The target is molybdopterin molybdenumtransferase from an Actinomycetota bacterium.

Target sequence, possibly a single domain: MIKNLFRIKIQAKAAQDYKHREGRTDFIRVVLEKTDSGYYFKPTGMQGSGILTSMAEADGLAVFPEDTSTIYKEETVDIYLLRQ

Starting minibinder sequence: SEKKRIEKERKIRLQALDMLAKEIIEEMKKRGLDKKKIKEIEKELAKVKKDPKYVGEFVKVYEEIKKYGELFAIHAQNIINMAKAL

Folding the sequences together gives this model.
Amino acid sequence: MIKNLFRIKIQAKAAQDYKHREGRTDFIRVVLEKTDSGYYFKPTGMQGSGILTSMAEADGLAVFPEDTSTIYKEETVDIYLLRQ
Amino acid sequence: SEKKRIEKERKIRLQALDMLAKEIIEEMKKRGLDKKKIKEIEKELAKVKKDPKYVGEFVKVYEEIKKYGELFAIHAQNIINMAKAL
Repeated sequence: MIKNLFRIKIQAKAAQDYKHREGRTDFIRVVLEKTDSGYYFKPTGMQGSGILTSMAEADGLAVFPEDTSTIYKEETVDIYLLRQ
Repeated sequence: SEKKRIEKERKIRLQALDMLAKEIIEEMKKRGLDKKKIKEIEKELAKVKKDPKYVGEFVKVYEEIKKYGELFAIHAQNIINMAKAL
């Protein structure tokens, strides 16, 4: 089956362990690093502070699922790209 | 089913859109920008959250945020791109 959706999502691995609040999906501003084994992500500066500057630096939004409190290093996470 | 997966992904994109839009709204409020425009922007967010048929109108209104400066323009374009992916 062919999907006609605009693709703005990729997968990337966590560069280290990242904690977040369990009970809701979090959208974390990240930068991406391309490696031989694919993409890794790490959060941009402070989340929620300097929001316009942080968004200007970010490559995408990492989706941290509501049912965990930690994304472990090397874990794959969906990234919504912010730039075409 | 693929239909359920597509609907789940659309809900996630809507959650991301909601977060991005609320962030630019709060920044506009923090800077004391046009209160009537802020209310219009809040109204369009509420409408598109209820029914994606309002995406075209949402885009038109959020395009106007770009006049407030380069960082606002970048953020508004990201919101517009996310809305078009709904």

All structures and effects on binding described here are computed predictions, not laboratory measurements.

## Step 1: M19F/R31Y

M19F/R31Y is predicted to be tolerated, and the starting design remains the current lead. In the binder's first helix, F19 keeps methionine's contact with target F27 and also reaches L61. R31 only grazes target L52, and Y31 finds no lasting partner. The added contact brings no net gain.

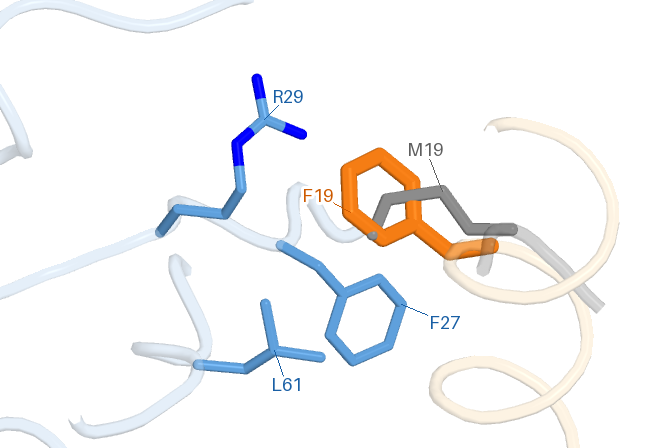
M19F near target F27, R29 and L61, with the old side chain gray, the new one orange and target residues blue. Each close-up shows one of several predicted models, with close polar atoms joined by dashes; the text counts only contacts that most of the models share.

## Step 2: F72Y

F72Y ranks level with the current lead and is not kept. Either ring, on the binder's fourth helix, rests against target L52, so the added hydroxyl seems to matter little.

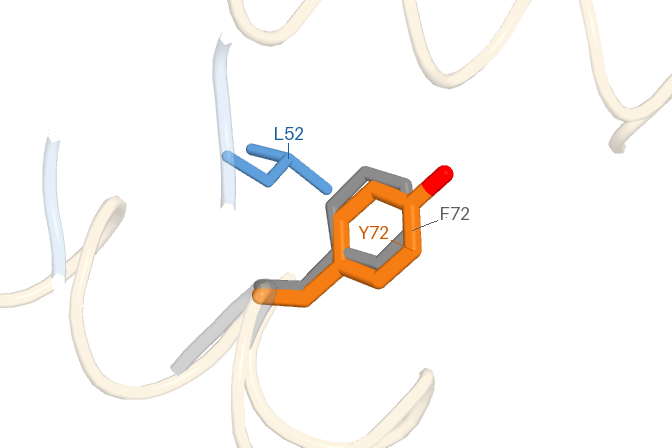
F72Y beside target L52.

## Step 3: Q15E/V55A

Q15E/V55A makes little difference to the prediction and is set aside. Binder E15 lies against target F27 as the similarly shaped glutamine does. Binder position 55, in the third helix, stays clear of the target.

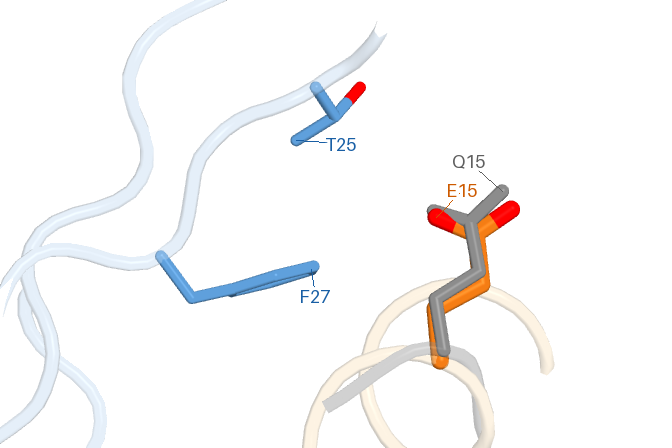
Q15E with target T25 and F27.

## Step 4: R10P/F72L

R10P/F72L comes out behind and is dropped. Beforehand, binder R10 has no regular target partner and F72 touches target L52; afterwards, the binder cannot be placed reliably. Proline may disrupt the first helix, but its effect cannot be separated from that of F72L.

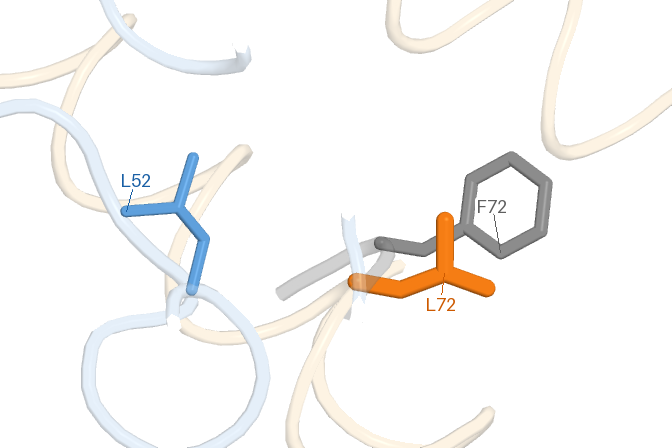
F72L beside target L52.

## Step 5: R5E/N78L

R5E/N78L is predicted to be tolerated, leaving the current lead in place. Binder position 5 is away from the target in both forms. In the fourth helix, L78 adds target M55 to asparagine's contact with L82, while binder R13 loses target Y80.

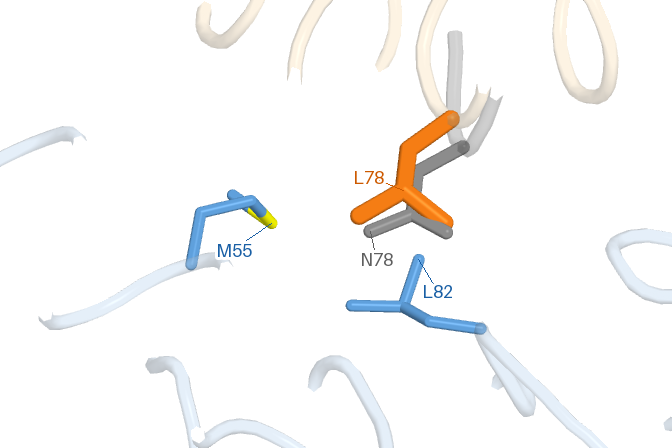
N78L with target M55 and L82.

## Step 6: L71Q/H75F

L71Q/H75F ranks higher and becomes the current lead. Binder position 71 still touches target L52. F75 retains histidine's contacts with target L52 and M55 and extends to I51, and a nonpolar ring plausibly suits this hydrophobic helical surface better. Elsewhere, binder E27 replaces E23 against target I51, and binder M82 meets target L61. This step alone cannot divide the credit between the changes.

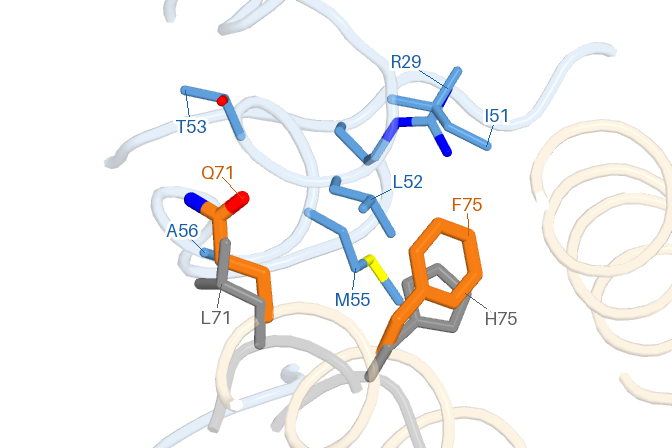
H75F and L71Q near target I51, L52, T53 and M55.

## Step 7: E70P/N78K

E70P/N78K is predicted to be advantageous, and both changes are carried forward. Binder position 70 engages the target neither before nor after. K78 lies along target M55 and L82, as N78 does in the preceding lead, but also hydrogen bonds to the backbone of M55 and A58. Lysine offers a nonpolar stem and an amine that can reach backbone carbonyls, a likely source of the gain, though the proline may contribute.

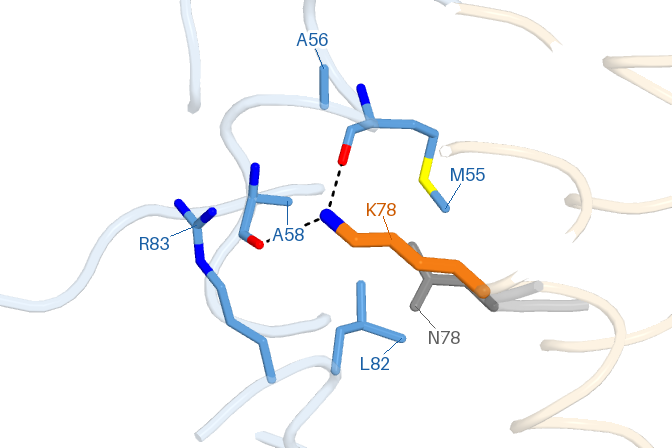
N78K with target M55, A56, A58 and L82.

## Step 8: F75L

F75L ranks lower and is not adopted. Binder L75 holds on to target L52 and M55 but falls short of I51. Being hydrophobic is apparently not enough here: the ring's reach seems to count too.

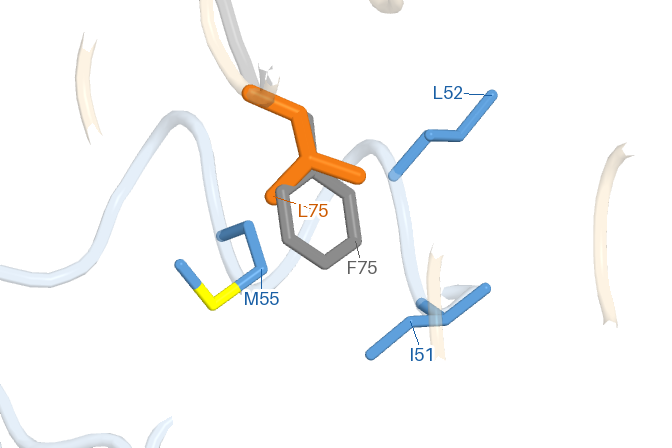
F75L with target I51, L52 and M55.

## Step 9: L86Y

L86Y is predicted to be severely damaging and is discarded. At the binder's C-terminus, L86 makes a backbone hydrogen bond to target R7, whereas Y86 leans on target I8. The binder shifts, with its A85 leaving target F6 and its R13 leaving R7. The bulkier ring may not fit the original arrangement.

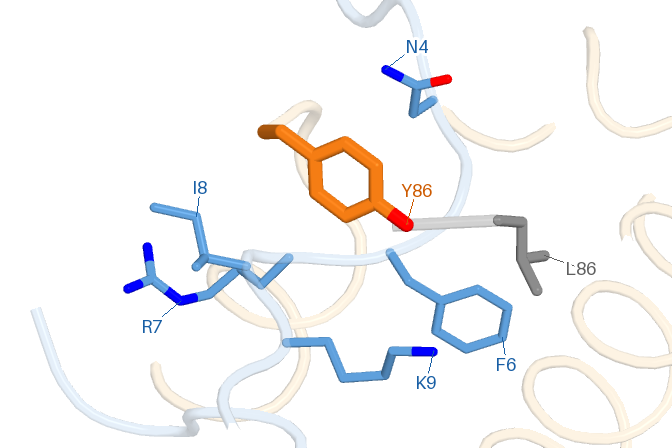
L86Y near target F6, R7 and I8, with the old binder laid onto the new pose.

## Step 10: Q71L/Q77E

Q71L/Q77E comes out about even, so the current lead stands. Leucine and glutamine at binder position 71 both touch target L52, and position 77 stays off the interface. This suggests that L71Q contributes little to the gain in step 6.

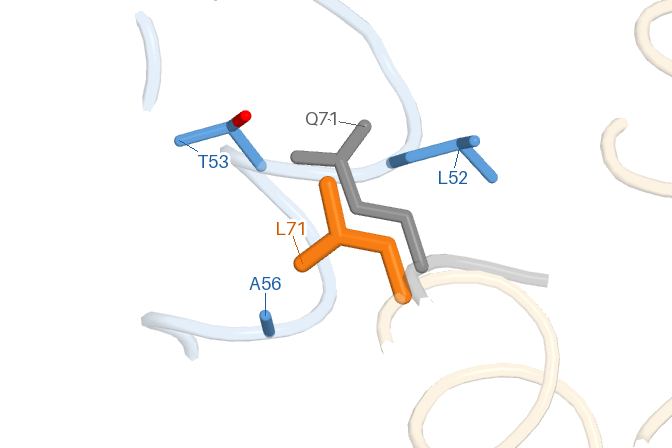
Q71L with target L52, T53 and A56.

## Step 11: Q71L/F75H

Q71L/F75H falls far behind in the prediction and is dropped. Binder L71 keeps target L52, while H75 keeps L52 and M55 but loses I51. Since Q71L is tolerated in step 10, the smaller, more polar ring at 75 is the likely cause.

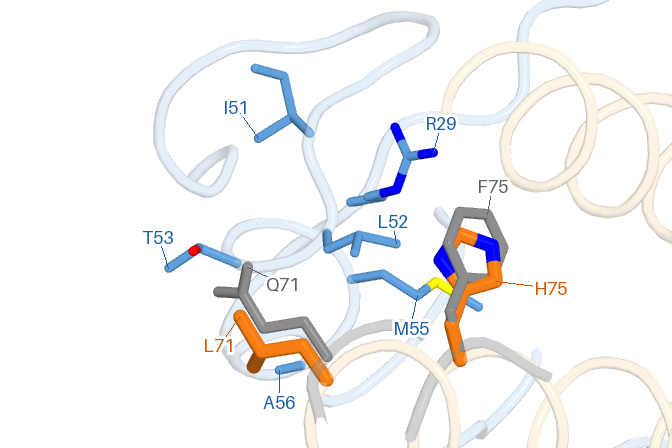
F75H and Q71L near target I51, L52, T53 and M55.

## Step 12: R5H

R5H leaves the ranking essentially unchanged and is not retained. Neither side chain at this first-helix position settles against the target, although binder E9 gains some packing against target K9.

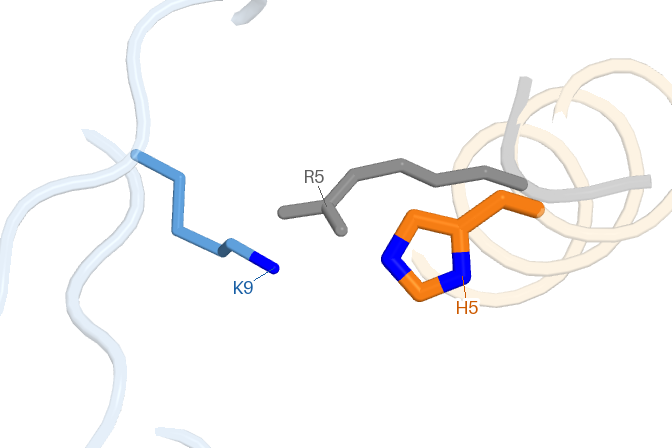
R5H near target K9.

## Step 13: E9T/F72L

E9T/F72L ranks much lower, and neither change is kept. Binder E9 forms a salt bridge with target K9, while the short, uncharged T9 only brushes target Y80. Binder L72 still touches target L52. Losing the charge pair is a plausible cause, but F72L also appears in the setback of step 4 and may share responsibility.

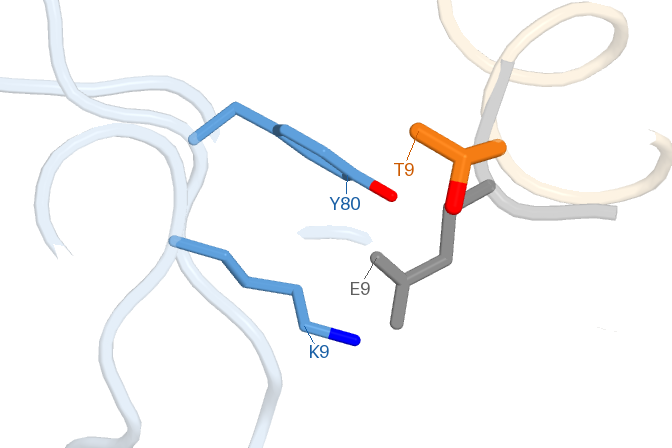
E9T with target K9 and Y80.

## Step 14: I74R

I74R is predicted to be damaging and is left out. Both side chains on the binder's fourth helix meet target A56, so the contacts do not explain the drop. A compact nonpolar residue may suit alanine's methyl group better than a long, charged one.

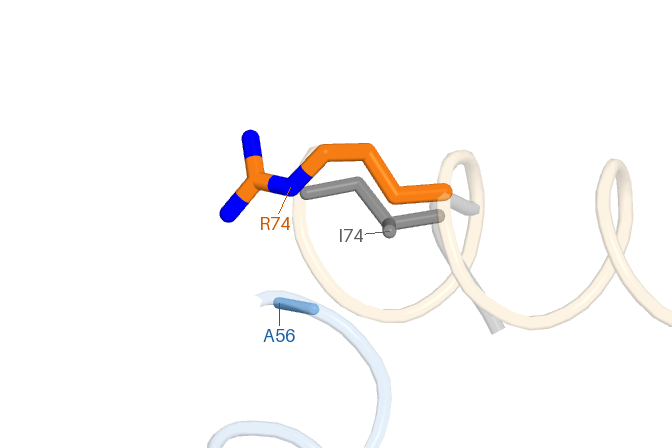
I74R beside target A56.

## Step 15: R13V

R13V comes out ahead and joins the current lead. Binder R13 touches target F6, R7 and Y80, with its positive charge close to that of R7. V13 keeps Y80 and meets target L5. The binder shifts, and target F6 trades binder M82 and A85 for R5, I6 and E9 in the first helix. Binder A85 also loses its backbone hydrogen bond to target R7. Relief of charge repulsion and a better nonpolar fit may both help.

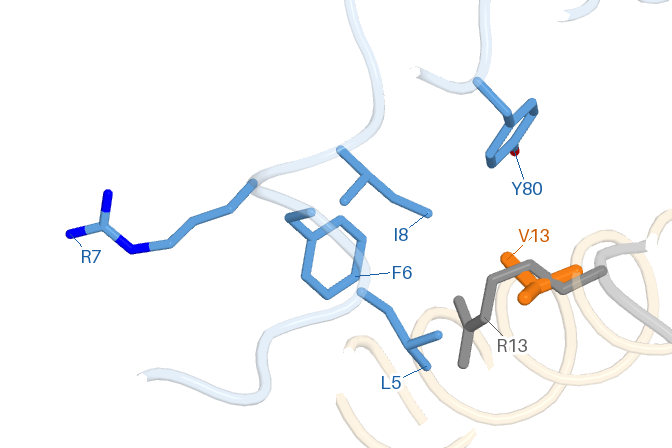
R13V with target L5, F6, R7 and Y80.

## Step 16: K78N

K78N ranks far lower, so lysine stays. In the current lead, binder K78 hydrogen bonds to the backbone of target M55, A56 and A58 and lies against M55 and L82. The shorter asparagine retains only L82, and binder M82 loses target Y80. This lone reversal supports lysine as the main contributor in step 7.

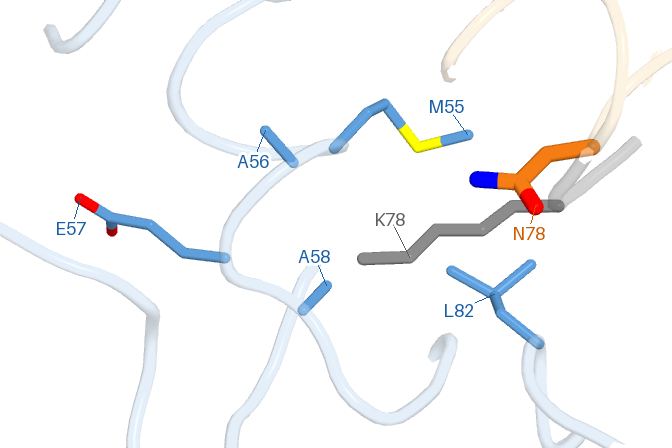
K78N with target M55, A56, A58 and L82.

## Step 17: K78M/K84N

K78M/K84N is predicted to be strongly damaging and is not carried forward. Binder M78 preserves the contacts with target M55 and L82 but cannot donate lysine's hydrogen bonds. Binder position 84 has no stable partner in either form, and the first helix loses some contact with target L5 and F6. Although K84N is not tested alone, the result suggests that lysine's amine matters beyond its length.

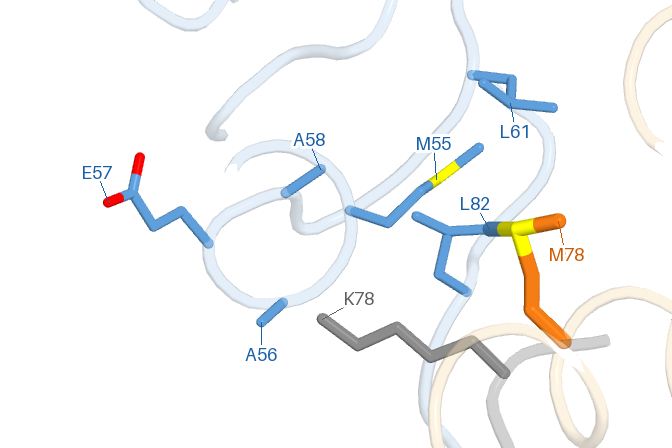
K78M with target M55, A56, A58 and L82.

## What the predictions favor

The best design overall is the lead from step 15, carrying R13V/E70P/L71Q/H75F/N78K. It ranks far above the start, and its interface is predicted with confidence.

Final sequence: SEKKRIEKERKIVLQALDMLAKEIIEEMKKRGLDKKKIKEIEKELAKVKKDPKYVGEFVKVYEEIKKYGPQFAIFAQKIINMAKAL

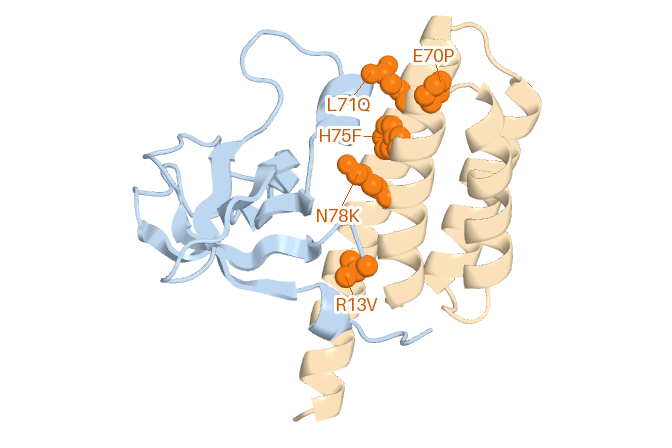
The final complex, with the target pale blue, the binder pale orange and side chains that differ from the start as orange spheres.

The binder's first and fourth helices carry the modelled interface. The clearest preferences are phenylalanine at 75 to span target I51, L52 and M55, lysine at 78 to reach the backbone of target M55, A56 and A58, and a small nonpolar residue such as valine at 13 against target L5 and Y80.

Around these, binder I12, A16, M19, L20 and M82 cover the hydrophobic surface formed by target F27, M55, L61, Y80 and L82, though most are never varied. Binder E9 and E23 pair with target K9 and R29. The predictions favor keeping isoleucine at binder 74 and, less certainly, an acid at 9 and an aromatic ring at 72. Binder positions 15, 19 and 71 accept the alternatives tried.

The predictions disfavor leucine or histidine at binder 75, replacing K78 with asparagine or methionine, arginine at 13 or 74, and tyrosine at 86. Proline at 10 is also suspect, though it is only tried alongside another change.